User: The target is a bacterial anti-sigma factor antagonist: MELMQAKRDGSGTVLTFMGRLDTVASQELKAPIRAELDRQPTNLTCNFRDVTYIGSAVLRLIFEAARELQRRNASFHVTECNPDIRRVFALTGMDHLVDGSPTPPITHEIKDGALRIFIQGRMDAVRVGEIRDSVRRLVAAHRGPIRFDITAVPYGASAFVHLCIDASKTAKASGSNFGLERVAPEVAQVFRLAGLQSLLLSAT

The starting minibinder is: SVREELERLARELAESLRREGREELLPILEEVRRRARTPENQEKVVIGIMNMMDGIDARKVLGRLLSYLRAQ

The two are predicted to dock like this:
Amino acid sequence: MELMQAKRDGSGTVLTFMGRLDTVASQELKAPIRAELDRQPTNLTCNFRDVTYIGSAVLRLIFEAARELQRRNASFHVTECNPDIRRVFALTGMDHLVDGSPTPPITHEIKDGALRIFIQGRMDAVRVGEIRDSVRRLVAAHRGPIRFDITAVPYGASAFVHLCIDASKTAKASGSNFGLERVAPEVAQVFRLAGLQSLLLSAT
Amino acid sequence: SVREELERLARELAESLRREGREELLPILEEVRRRARTPENQEKVVIGIMNMMDGIDARKVLGRLLSYLRAQ
């Protein structure tokens, strides 16, 4: 599984990180981050859109990169942090590196007849309430398979389970099917305990 | 372990704060250390301490960490 991709445009570089960035990930990320720093970009942006967790070992790599770029009089920023990641930067005093706009809590695509809704962030009652109407509108408007990709959802409360049940009922009423993709183990357990394991599509 | 790292870094920060004449921050550091009970919260404190040792304002970061941990 790839944890980082680099896109280079002129003298600027965007590093897009993905997944759970724990201590094991830091060991894999050290060399590729070093390689990008050695290219001497004048502008380095770290994109965290698809990151659900960032541990201290990876944060150390990021902060070391930030300091190195500062010494070179180059710019460094982080972008598209979800609320949990943004909180870590704020709590640790590094909020000045963070771009002002958070990643939208949902995005979607329709491909090969299937609606895939990408949901991110902790799905407590407050967050679910913020996205409920948007999700319901997308689901109700679509005829065909419906998928929630929850790669970026580290936690889901009962309100989130209800949102998924509603989506499943809507899909079934239109002669289609619904499922969750890329479900983290903790979230998958919530669905299993609720007797809703049939909504969990393959892998986790 | 994260707990062992937290304890080590907290001792290092405490020594640094004493050398700088900022002993008023030691009770805040101790409460932050005590309240960080989960590995997730311990990791946040570890990161905050590393940043404070790299020059980020200790009063600001300790205050933010304490406020966060009290709300847990």

Where do they meet?

Model: Binder helices 3 and 4 cover the target's L59, F63, L91 and T92, bordered by its charged R60, R67 and D95. Structures and outcomes alike come from computation, not from an assay.

User: How do D to Y at position 54 and Y to M at 68 affect recognition?

Model: Predicted recognition improves greatly. In helix 3, Y54 gives up a salt bridge to target R67 but lies against both R67 and F63, plausibly a better use of this greasy patch. In helix 4, M68 keeps target L91 and releases R87. The pose also shifts, so neither substitution gets sole credit. This variant becomes the template for further changes.

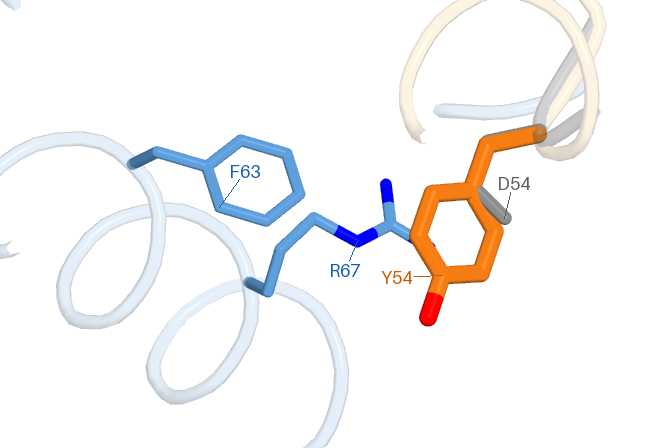
D to Y at 54 beside target F63 and R67, with the old side chain gray, the new orange and target residues blue. Throughout, dashed lines are the polar contacts of just the one model drawn; the description keeps to bonds found in a majority of the models.

User: Would K to L at position 44 and Y to M at 54 help or hurt?

Model: Help, the prediction says. L44, in helix 3, keeps target T92 and trades L91 for S56, perhaps fitting better without a charge. M54 still touches target F63 and R67, so a ring seems unnecessary. Both join the template.

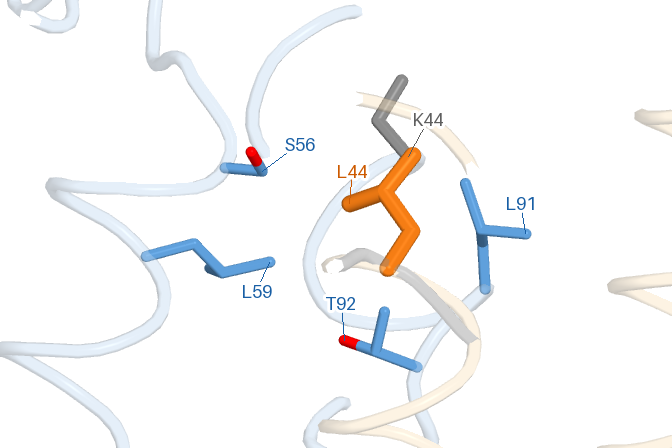
K to L at 44, with target S56, L59, L91 and T92.

User: Do E to K at position 5, L to F at 13 and M to Q at 50 cost any binding?

Model: No, predicted binding gains. Q50 stays against target F63 and now hydrogen-bonds to R60, a job suited to an amide. The backbones of binder M53 and M54 also gain hydrogen bonds to target H108. These may outweigh K5, in helix 1, replacing a salt bridge to R60 with a like charge. Position 13 has no lasting target contact either way. All three carry forward.

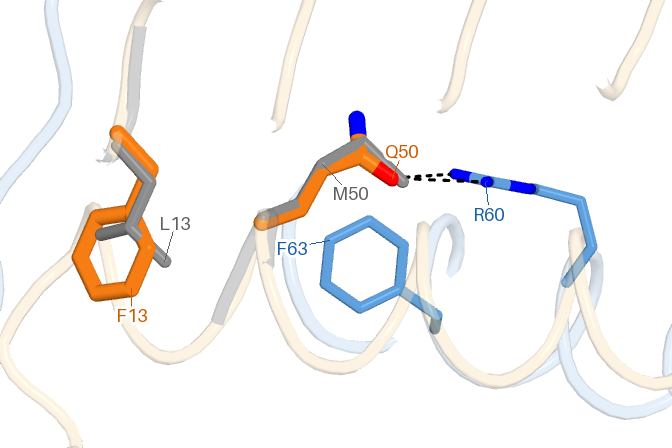
M to Q at 50 and L to F at 13, with target R60 and F63.

User: What happens to recognition with N to H at position 51 and L to I at 65?

Model: It suffers badly in the prediction, with no reliable pose, so the template stands. Binder N51 normally fits against target F63 and G93 and hydrogen-bonds to the T92 backbone, while L65, in helix 4, touches target L91. A ring or an earlier branch might spoil those fits.

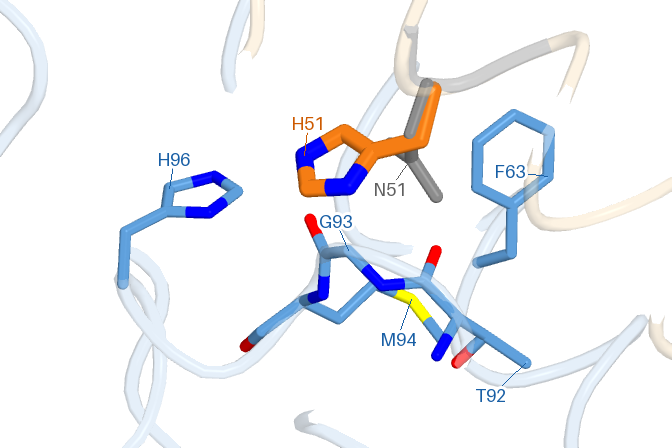
N to H at 51, with target F63, T92 and G93.

User: Would V to Q at position 46 and I to M at 47 help or hurt?

Model: They are predicted to hurt greatly. Binder V46 only grazes target R60, whereas Q46 hydrogen-bonds to S56. But M47 loses isoleucine's contacts with target R60 and F63, keeping L59 and T92 as the pose shifts. Compact branching may fill this hydrophobic center better. Neither is kept.

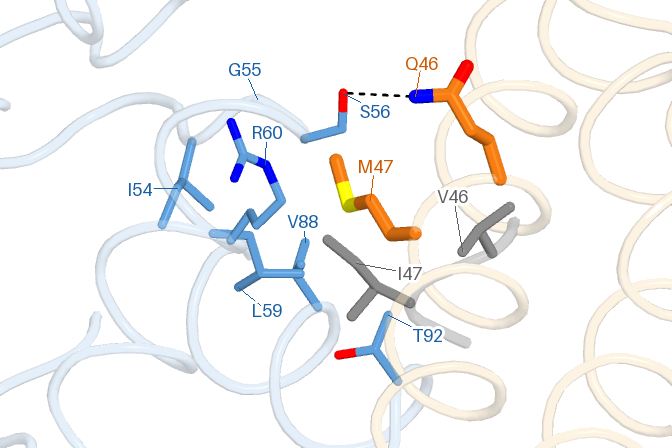
I to M at 47 and V to Q at 46, with target S56, L59, R60 and T92.

User: Is there a cost to N to Q at position 51 with L to V at 65?

Model: Yes, a large predicted loss, and the docking becomes uncertain. The longer amide could overshoot target T92's backbone, or the shorter valine could fall short of target L91. The template stays.

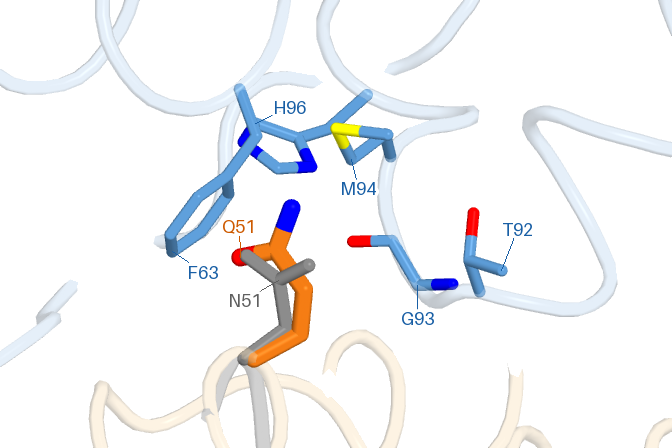
N to Q at 51, with target F63, T92 and G93.

User: How does recognition respond to M to F at position 53 and G to L at 55?

Model: Modelled recognition drops sharply, leaving no trustworthy placement. In the template, which stays, binder M53 bonds through its backbone to target H108, and binder G55, in the following loop, brushes it. Added bulk may disturb that turn.

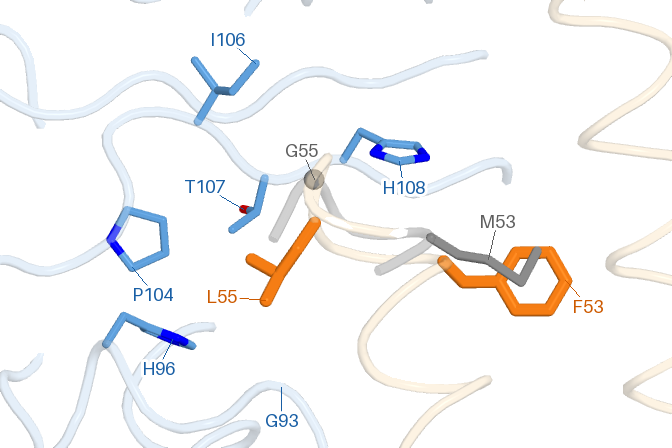
G to L at 55 and M to F at 53, with target H96, P104 and H108.

User: Do Q to K at position 50 and G to Q at 55 help or hurt?

Model: Hurt, heavily, in a prediction that cannot settle on a pose. Lysine would put a positive charge where binder Q50 bonds to target R60, and the loop again loses glycine's flexibility. Both are dropped.

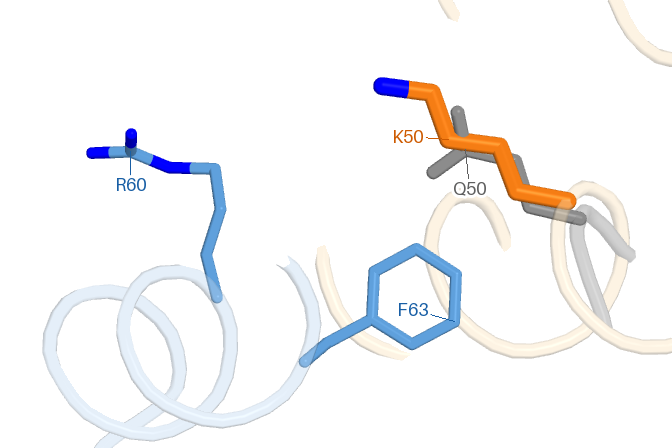
Q to K at 50, with target R60 and F63.

User: Do L to H at position 44 and I to Y at 47 cost anything?

Model: Yes, much predicted binding is lost, along with any dependable pose. The template keeps L44 on target S56 and T92, and I47 among L59, R60, F63 and T92. Polar rings probably suit this close packing poorly.

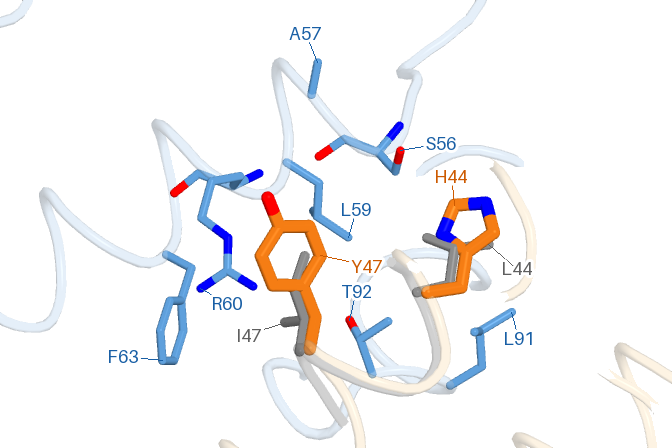
I to Y at 47 and L to H at 44, with target S56, L59, F63 and T92.

User: What do E to R at position 20 and L to K at 65 do to recognition?

Model: It is expected to suffer severely, and no clear complex emerges. Binder E20, in helix 1, lies against target R137, which could repel arginine. K65 would bring charge to the target's nonpolar L91. The template is unchanged.

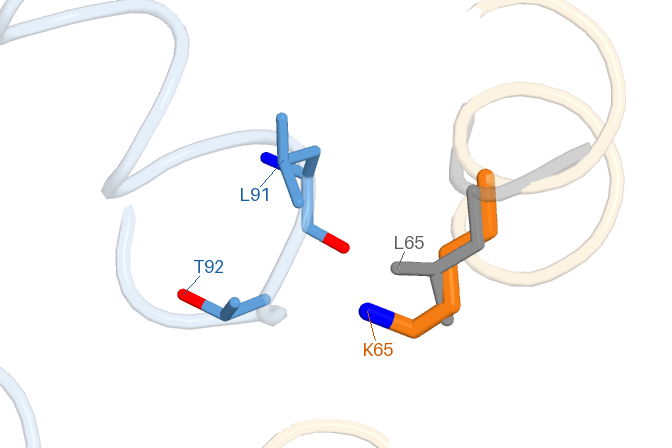
L to K at 65, with target L91 and T92.

User: Would N to P at position 51, M to Q at 53 and I to V at 56 help or hurt?

Model: The forecast is great harm, with the binder's placement unresolved, so none is kept. Proline cannot supply asparagine's hydrogen bond and may kink helix 3. Q53 alters a residue whose backbone meets target H108, and valine shortens the loop side chain resting on target G93, H96 and P104.

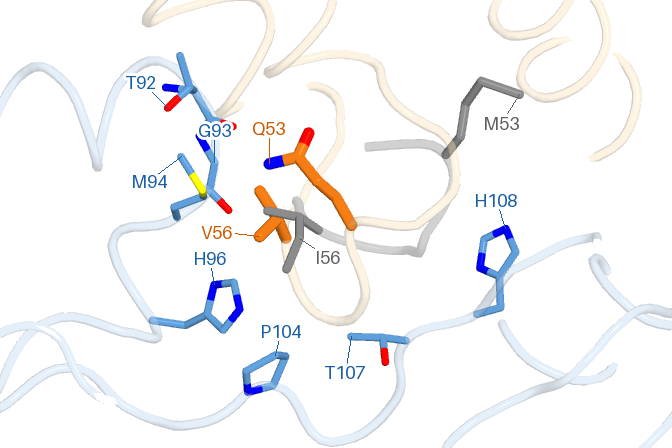
I to V at 56 and M to Q at 53, with target G93, H96, P104 and H108.

User: Does binding pay for R to H at position 64 and L to Q at 65?

Model: Yes, predicted binding falls steeply. H64, in helix 4, touches target D95 and T103 but lacks arginine's salt bridge to D95 and hydrogen bond to the A90 backbone. Q65 gains a bond to target L91's backbone, apparently too little compensation. The pose shifts, and binder E40 loses its bonds to target S56. The template holds.

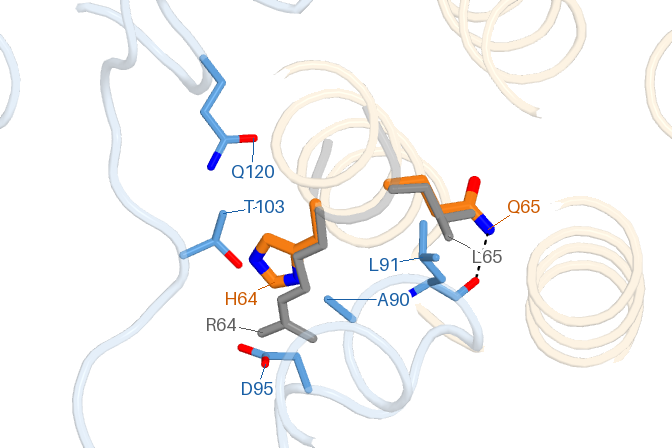
R to H at 64 and L to Q at 65, with target A90, L91, D95 and T103.

User: How is recognition affected by R to F at position 19, M to D at 53 and M to I at 54?

Model: It is predicted to be far poorer, so none carries forward. All three positions lose steady contact: 19 with target A141, 53 with H108, and 54 with F63, R67 and H108. Aspartate and isoleucine favor helices less than methionine does, which may unsettle the end of helix 3.

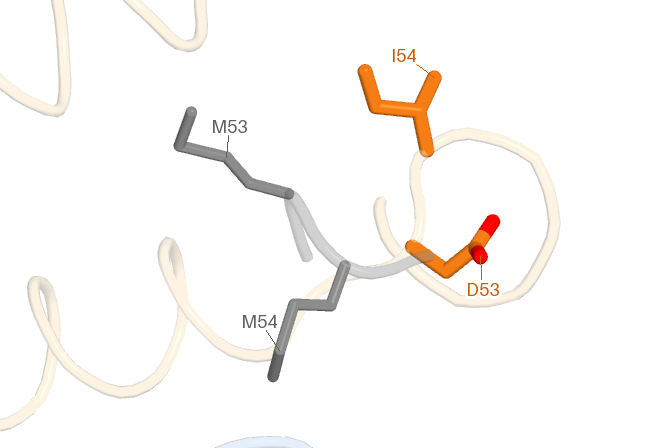
M to I at 54 and M to D at 53, with no target residue near enough to draw.

User: Would V to I at position 46, N to L at 51 and R to S at 64 help or hurt?

Model: Hurt considerably, by prediction, with no credible pose. Position 46 hardly reaches target R60, so likelier causes are leucine's inability to bond to target T92 and serine's inability to form the D95 salt bridge. All are discarded.

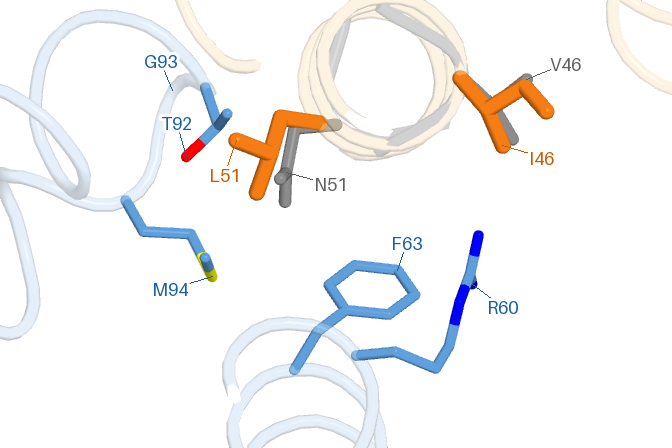
N to L at 51 and V to I at 46, with target R60, F63 and T92.

User: Do Q to N at position 50 and N to K at 51 cost any binding?

Model: Yes, the computed loss is large and the pose doubtful. N50 may be too short for target R60, while K51 would put a long, charged chain beside target F63. The template remains.

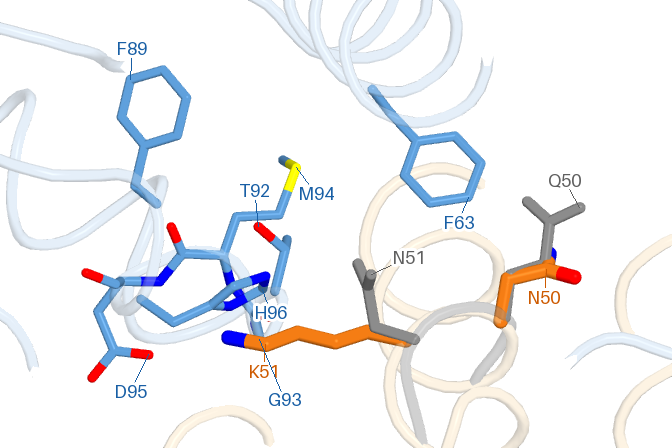
N to K at 51 and Q to N at 50, with target F63, T92 and G93.

User: Which design is best overall?

Model: The third variant, predicted to bind far better than the start: SVREKLERLAREFAESLRREGREELLPILEEVRRRARTPENQELVVIGIQNMMMGIDARKVLGRLLSMLRAQ

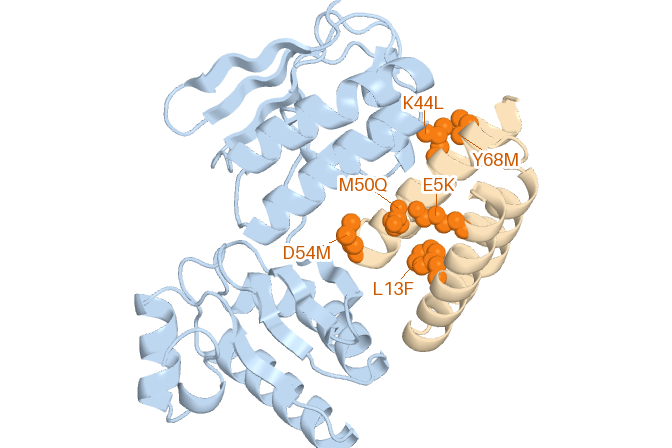
The final complex, target pale blue and binder pale orange, with changed side chains as orange spheres.

User: What does this target want from a binder?

Model: Substitutions always come in groups here, so individual preferences are inferences. The predictions favor nonpolar side chains at binder positions 44, 47 and 54 over target L59, F63 and T92, with I56 in the loop and L65 and M68 against target L91. They favor precisely sized polar partners: Q50 for target R60, N51 for the T92 backbone, and R64 for D95 and the A90 backbone. The binder's backbone at 53 and 54 meets target H108, with a flexible G55 next door.

They disfavor rings at 44 and 47, positive charge at 50, and replacing the binder's N51, G55 or L65, since every variant that does so fares far worse.